# Fitting a minibinder to a DUF4262 protein

A glutamine projects from a helix of the target, a DUF4262 domain-containing protein from Bacteroidota, amid hydrophobic neighbours and flanking loops. A 75-residue minibinder covered this site.

Target sequence: MNFFYFDDPERKLDAWSRDMMDKHGWYVHFVPNDDNFPNHINYHTHGLPESFGHPDLQICFPLSTEVAHQILSCIIDQIKNGEHFEPNRRYEKKVGNNLSVEFIEAIEYNRKLLRVVFPNKDGNYEGEVFSAQFEYTGI

Starting binder: MSEEKREEARRKLEEALEAAKRGEPDAKRRIADVIAEYLFPGDEEAAESIRRVMLEKGLSRSQLESQAKTLLQFF

Predicted structure:
């Protein structure tokens, strides 16, 4: 799919990313080990501003690659249909017509992103939200 | 999602985790079914995609355990 593992020893990123932009208008990078936070997960998109006029998205939650990509795809489909997500606002039923999400501003390599913030186990934000998704602060 | 459905998802994931610990061959299918049915219930295309990808992956016992534990964060 349009998913790239960071630190690929082959220098194919430019050709691959061009192909993904032509085919999909976006792609995802996975950064499994951040030098500052070696135990956290970072998925982030490229291409949303250019293709859809929307900030790129980020997930910092210990999901598998496949689940993270599918969640991003669900959110991006809504962007394609005209939604423009804003930070610090709850958006109900945005994943699988089921999960609510919120967003916070984030920066990675001097690039502005919107980080997806998942609710607690009860499906709401009343109480302790899973804290690991706030451990990555970007560079 | 209703509390009843959330509790059902948790139970199924806990059973899948135990199946993975015992090395049972259907643990992967159980995890995929929970994702498809309880995480993406309103998006059949996403649900089918997840089932297909999960069943095609060669996952070790340890990877299945880790995945089940992570998914319990949602339920």
């Amino acid at each position: 799919m349009n998913f790239f593992y960071f630190d690929d020893p082959e220098r194919k990123l430019d050709a691959w990313s061009r192909d993904m932009m032509d085919k999909h208008g976006w792609y995802v990078h996975f950064v499994p080990n951040d030098d500052n936070f070696p135990n956290h997960i970072n998925y982030h998109t490229h291409g949303l501003p250019e293709s859809f006029g929307h900030p790129d998205l980020q997930i910092c939650f210990p999901l598998s690659t496949e689940v993270a990509h599918q969640i991003l795809s669900c959110i991006i489909d809504q962007i394609k249909n005209g939604e423009h997500f804003e930070p610090n606002r709850r958006y109900e039923k945005k994943v699988g017509n089921n999960l609510s999400v919120e967003f916070i501003e984030a920066i990675e390599y001097n690039r502005k992103l919107l980080r997806v913030v998942f609710p607690n186990k009860d499906g709401n934000y009343e109480g302790e939200v899973f804290s690991a998704q706030f451990e990555y602060t970007g560079i | 999602m209703s509390e009843e459905k959330r509790e059902e998802a948790r139970r199924k994931l806990e059973e899948a985790l135990e199946a993975a610990k015992r090395g049972e061959p259907d643990a992967k299918r159980r995890i995929a079914d929970v994702i498809a049915e309880y995480l993406f219930p309103g998006d059949e295309e996403a649900a089918e995609s997840i089932r297909r990808v999960m069943l095609e992956k060669g996952l070790s016992r340890s990877q299945l355990e880790s995945q089940a534990k992570t998914l319990l964060q949602f339920f």

Each step applied changes to the best binder so far, called the template. Structures and outcomes alike were computed rather than measured, with each effect drawn from a comparison of predicted interfaces.

## The target helix and its neighbouring loops

Step 1, Arg10Ile with Leu72Ser, was predicted to impair binding. The original residues, on binder helices 1 and 4, only grazed target Lys121, so contacts hardly explained why the variant had no reliable placement. The template was kept.

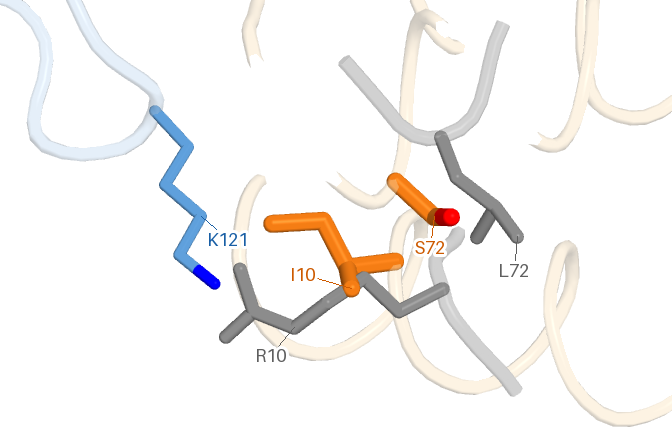
Arg10Ile and Leu72Ser near target Lys121, with old side chains gray, new ones orange and target residues blue. Each close-up shows one of several predicted models, with close polar atoms joined by dashes; the description keeps to bonds found in a majority of the models.

Step 2 paired Ser49Ile with Ile50Val on binder helix 3 and was predicted to be deleterious. Ile50 had rested against target Glu66, Val67 and Gln70, the central glutamine, which Ser49 merely brushed. The shorter valine may have covered this helix less well, although the new contacts were uncertain.

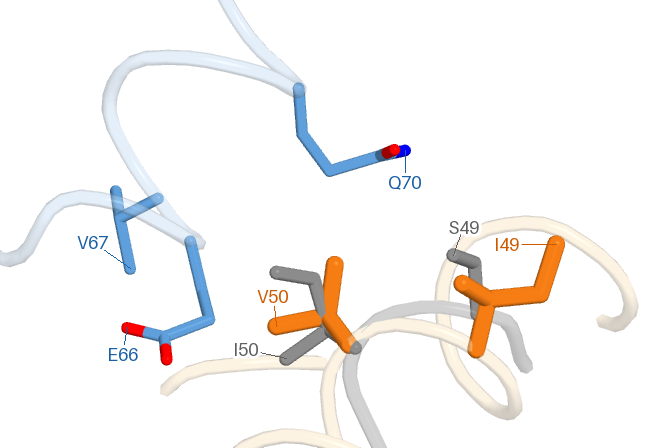
Ile50Val and Ser49Ile beside target Glu66, Val67 and Gln70.

In step 3, Phe40Ile, Phe74Val and Phe75Val were together predicted to be damaging. Phe40, on binder helix 2, had nestled among target Gln70, Ile71, Cys74 and Val95. Binder Phe74, on helix 4, had met target Phe61, Leu63, Leu99 and Phe118, while the binder's terminal Phe75 was peripheral. Shrinking side chains at both hydrophobic patches probably explained the lack of a convincing complex.

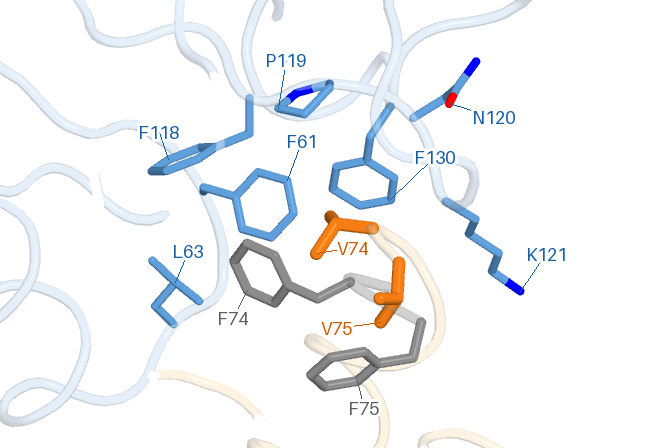
Phe74Val and Phe75Val, overlaid on the earlier pose, near target Phe61, Leu63, Phe118 and Lys121.

Step 4, Val53Glu with Gln73Tyr, was predicted to improve binding greatly. On binder helix 4, Tyr73 kept the glutamine's contact with target Phe61 and also reached target Val129 and Phe130. Binder Glu53, on helix 3, lay against target Glu66 as valine had, while binder Ser49 and Lys57 gained hydrogen bonds to target Gln70 and Thr65, respectively. Broader aromatic packing was a plausible cause, though neither change was tested alone. Both entered the template.

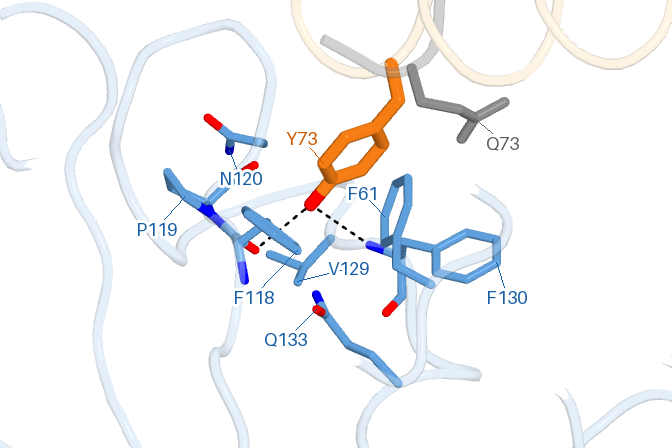
Gln73Tyr among target Phe61, Phe118, Val129 and Phe130.

For step 5, Ile50Thr with Phe75Ile, the predicted effect was strongly deleterious. No dependable pose emerged. Threonine is smaller and more polar than isoleucine, and may have been a poor partner for target Val67; binder Phe75 had only skimmed target Lys121.

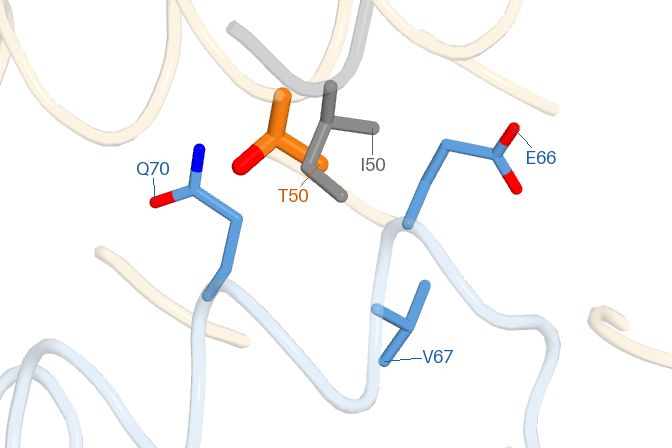
Ile50Thr facing target Glu66, Val67 and Gln70.

Step 6 combined Glu53Arg, Leu59Phe and Phe74Leu, and was predicted to be beneficial. Binder Arg53 lay along target Glu66 and His69 and hydrogen-bonded to target Gln70, presumably also replacing charge repulsion with attraction. Phe59, in a binder loop, just reached target Glu66. Binder Leu74 held target Phe61 and Phe118 but gave up target Leu63 and Leu99. All three changes were carried forward, their separate contributions unknown.

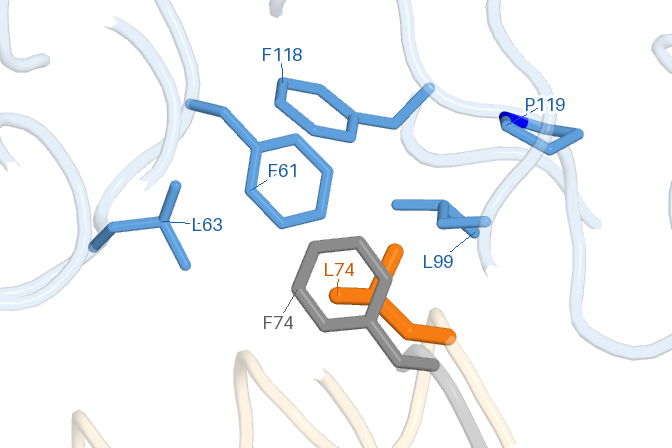
Phe74Leu beside target Phe61, Leu63, Leu99 and Phe118.

## The hydrophobic patches

In step 7, Phe40Tyr with Arg53Tyr was predicted to impair binding severely. The variant could not be placed reliably. At binder position 40, tyrosine may have pushed a hydroxyl into a largely nonpolar pocket; at 53, it removed the positive charge beside target Glu66.

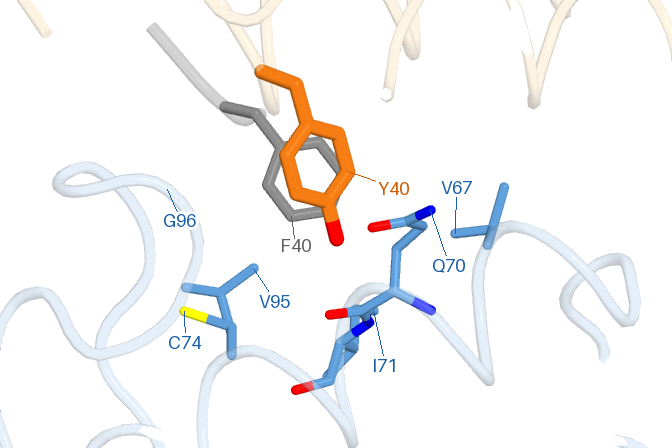
Phe40Tyr among target Gln70, Ile71, Cys74 and Val95.

Step 8 introduced Asp43Asn, Arg53Gln and Leu74Tyr, a set predicted to be highly damaging. The binder shifted. Its Tyr74 met target Phe61 and Phe130 and formed a backbone hydrogen bond with target Lys121, but its Gln53 lacked arginine's bond to target Gln70, and its loop residue Asn43 found no lasting partner. Binder Tyr38 also lost its hydrogen bond to target Asn98. The new contacts apparently did not repay these losses.

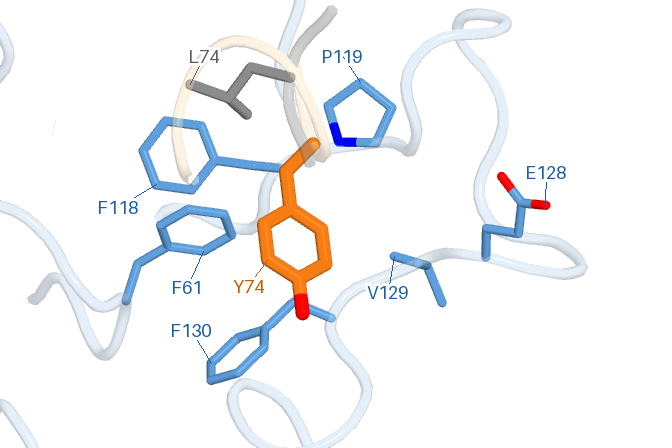
Leu74Tyr near target Phe61, Phe118 and Phe130.

Phe40Ser and Asp43Met, in step 9, were predicted to be strongly deleterious. Binder Asp43 had sat at the fringe of target Cys74 and Gly96, whereas binder Phe40 filled the adjoining pocket. A small, polar serine probably left that space empty, consistent with the poorly defined complex.

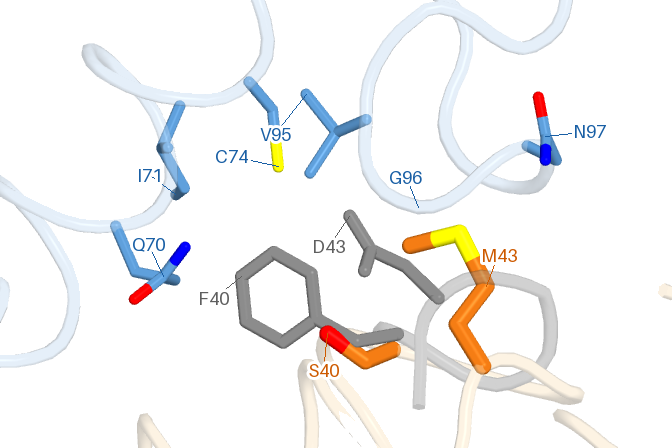
Phe40Ser and Asp43Met, overlaid on the earlier pose, near target Cys74, Val95 and Gly96.

Step 10, Phe40Leu with Ala46Gly, was predicted to impair binding sharply. No trustworthy arrangement was found. Leucine is hydrophobic but lacks the ring's broad face, while glycine removed a methyl group that had touched target Gln70 and may have loosened binder helix 3.

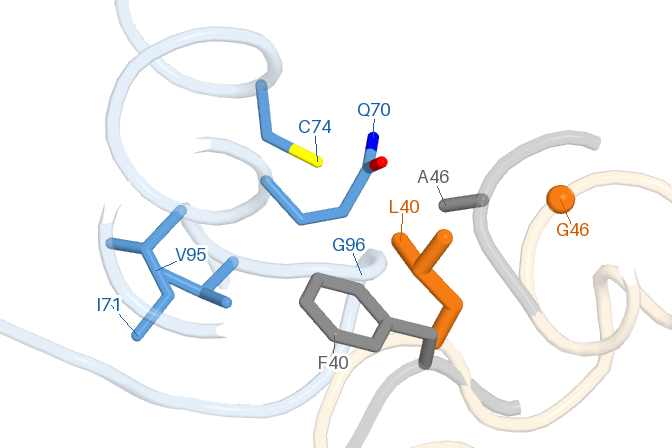
Phe40Leu and Ala46Gly, overlaid on the earlier pose, beside target Gln70, Ile71 and Cys74.

Step 11 brought Met1Trp, Tyr73Leu and Phe75Val, with a very damaging predicted result. Binder Met1 had held target Asn98, but in the shifted complex neither new terminal residue made a steady contact. Binder Leu73 leaned on target Lys121 instead of target Val129 and Phe130, suggesting that leucine could not match the ring's reach.

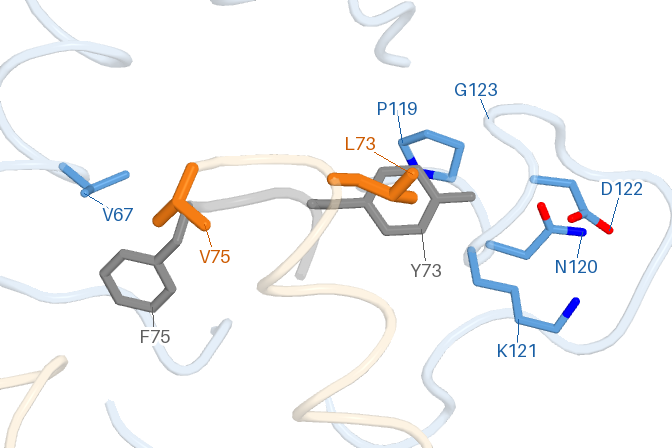
Tyr73Leu and Phe75Val near target Asn120, Lys121 and Asp122, with the old binder overlaid on the new pose.

## The target's Val95 loop and adjoining pocket

In step 12, Pro41Ala with Asp43Asn was predicted to be advantageous. In the loop after binder helix 2, Pro41 had rested on target Asn98. Alanine, which has the backbone NH that proline lacks, instead formed a main-chain hydrogen bond with target Asn97, and binder Asn43 bonded to the backbone of target Val95. Asparagine had made no such bond in step 8, so its role probably depended on context. This variant became the template.

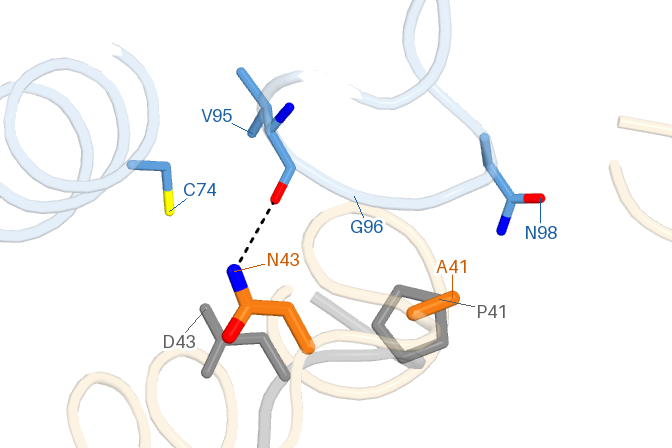
Pro41Ala and Asp43Asn alongside target Val95, Gly96 and Asn98.

Step 13, comprising Glu37Met, Phe40Gln and Phe75Met, was predicted to be severely deleterious. Binder Glu37 and Phe75 had made only glancing contacts. The pose became uncertain, perhaps because a polar amide at binder position 40 suited target Ile71 and Val95 poorly.

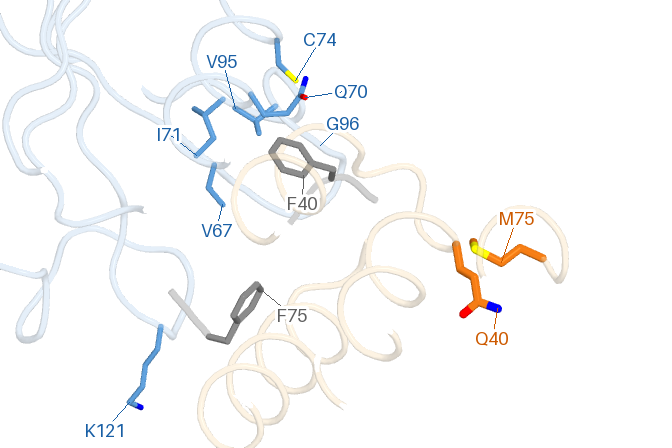
Phe40Gln and Phe75Met, overlaid on the earlier pose, with target Ile71, Cys74, Val95 and Lys121.

## The central glutamine and the rim

Step 14 joined Ala46Ser, Ser49Asp and Tyr73Ser, and binding was predicted to be greatly impaired. The first two changes altered residues touching target Gln70, one through a hydrogen bond, and the third removed the ring lying on target Phe130. Either disturbance could explain the absence of a well-defined complex.

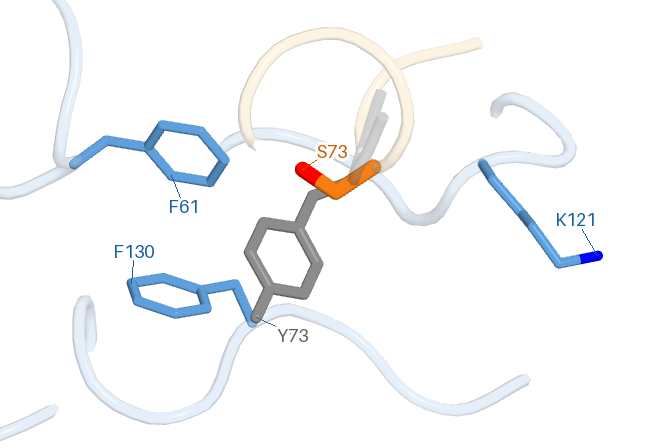
Tyr73Ser near target Phe61, Lys121 and Phe130.

In step 15, Leu39Phe with Phe40Asp was predicted to be highly damaging. The binder found no settled position. Burying a carboxylate in the hydrophobic pocket was probably costly, and the larger residue at binder position 39 may have crowded target Leu99, the leucine's former partner.

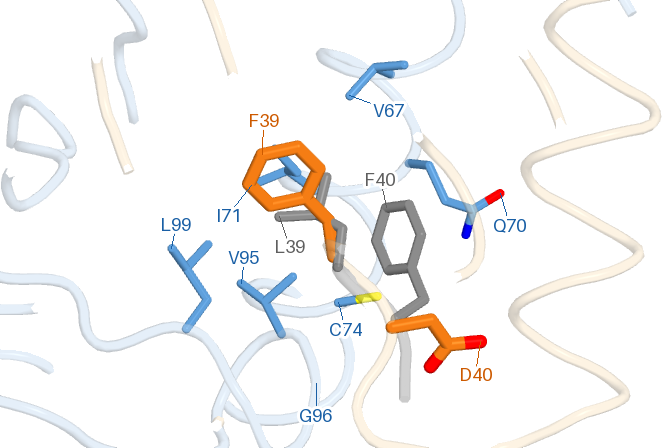
Phe40Asp and Leu39Phe, overlaid on the earlier pose, near target Ile71, Val95 and Leu99.

Ala46Met, Arg53His and Tyr73Asn made up step 16, predicted to be strongly deleterious. Without a reliable pose, the causes remained conjectural: methionine may have crowded target Gln70, histidine lacked arginine's reach and steady charge near target Glu66, and asparagine offered target Phe130 little nonpolar surface.

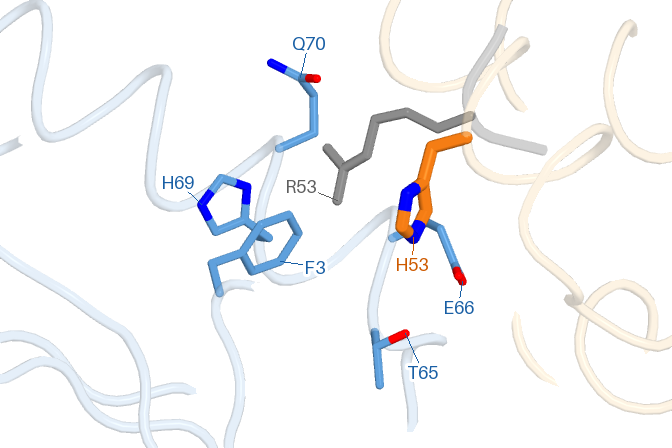
Arg53His, overlaid on the earlier pose, beside target Glu66, His69 and Gln70.

Step 17, Arg6Glu with Phe40Asp, was predicted to impair binding markedly. Arg6, on binder helix 1, had bonded to the backbone of target Lys121 and touched target Asp122, which glutamate might repel. As in step 15, aspartate replaced the pocket's ring and no credible pose remained, so the cost of the charge reversal was unknown.

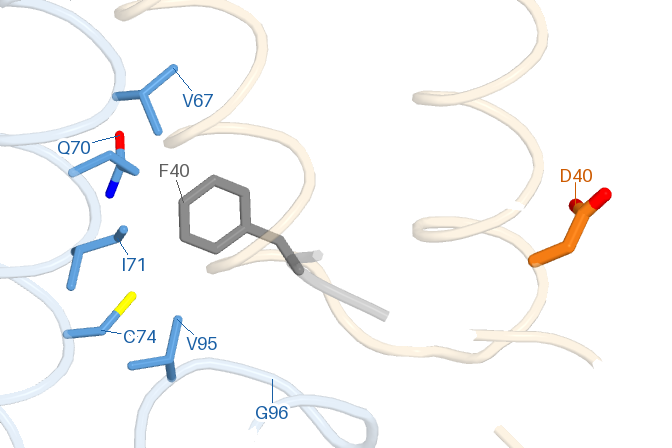
Phe40Asp, overlaid on the earlier pose, among target Gln70, Ile71, Cys74 and Val95.

## The whole interface

The best design was the template from step 12, predicted to bind far better than the start. It carried Pro41Ala, Asp43Asn, Val53Arg, Leu59Phe, Gln73Tyr and Phe74Leu.

Final binder: MSEEKREEARRKLEEALEAAKRGEPDAKRRIADVIAEYLFAGNEEAAESIRRRMLEKGFSRSQLESQAKTLLYLF

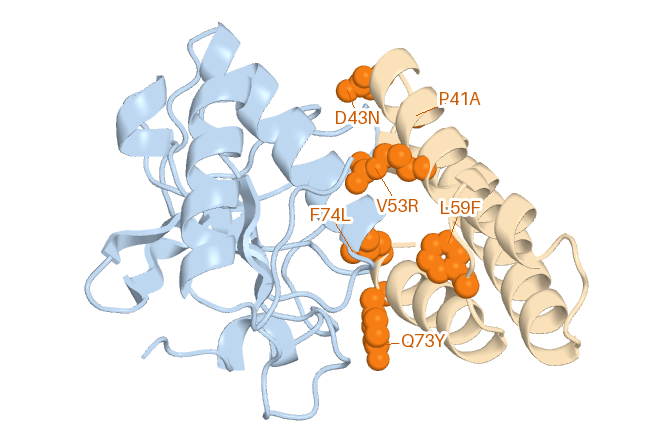
The final complex, with the target pale blue, the binder pale orange and side chains that differ from the start as orange spheres.

Because changes always came in groups, preferences at single positions were inferences. The predictions favored a binder with phenylalanine at 40 against target Ile71, Cys74 and Val95, tyrosine at 73 against target Phe130, and leucine or phenylalanine at 74 against target Phe61 and Phe118. Facing the target helix, they favored binder Ala46, Ser49, hydrophobic Ile50 and long, positive Arg53. In the binder loop, alanine at 41 with asparagine at 43 supplied hydrogen bonds to the target backbone. They disfavored every tested replacement of binder Phe40, even leucine or tyrosine, as well as smaller residues at 50, loss of the ring at 73, and valine or tyrosine at 74.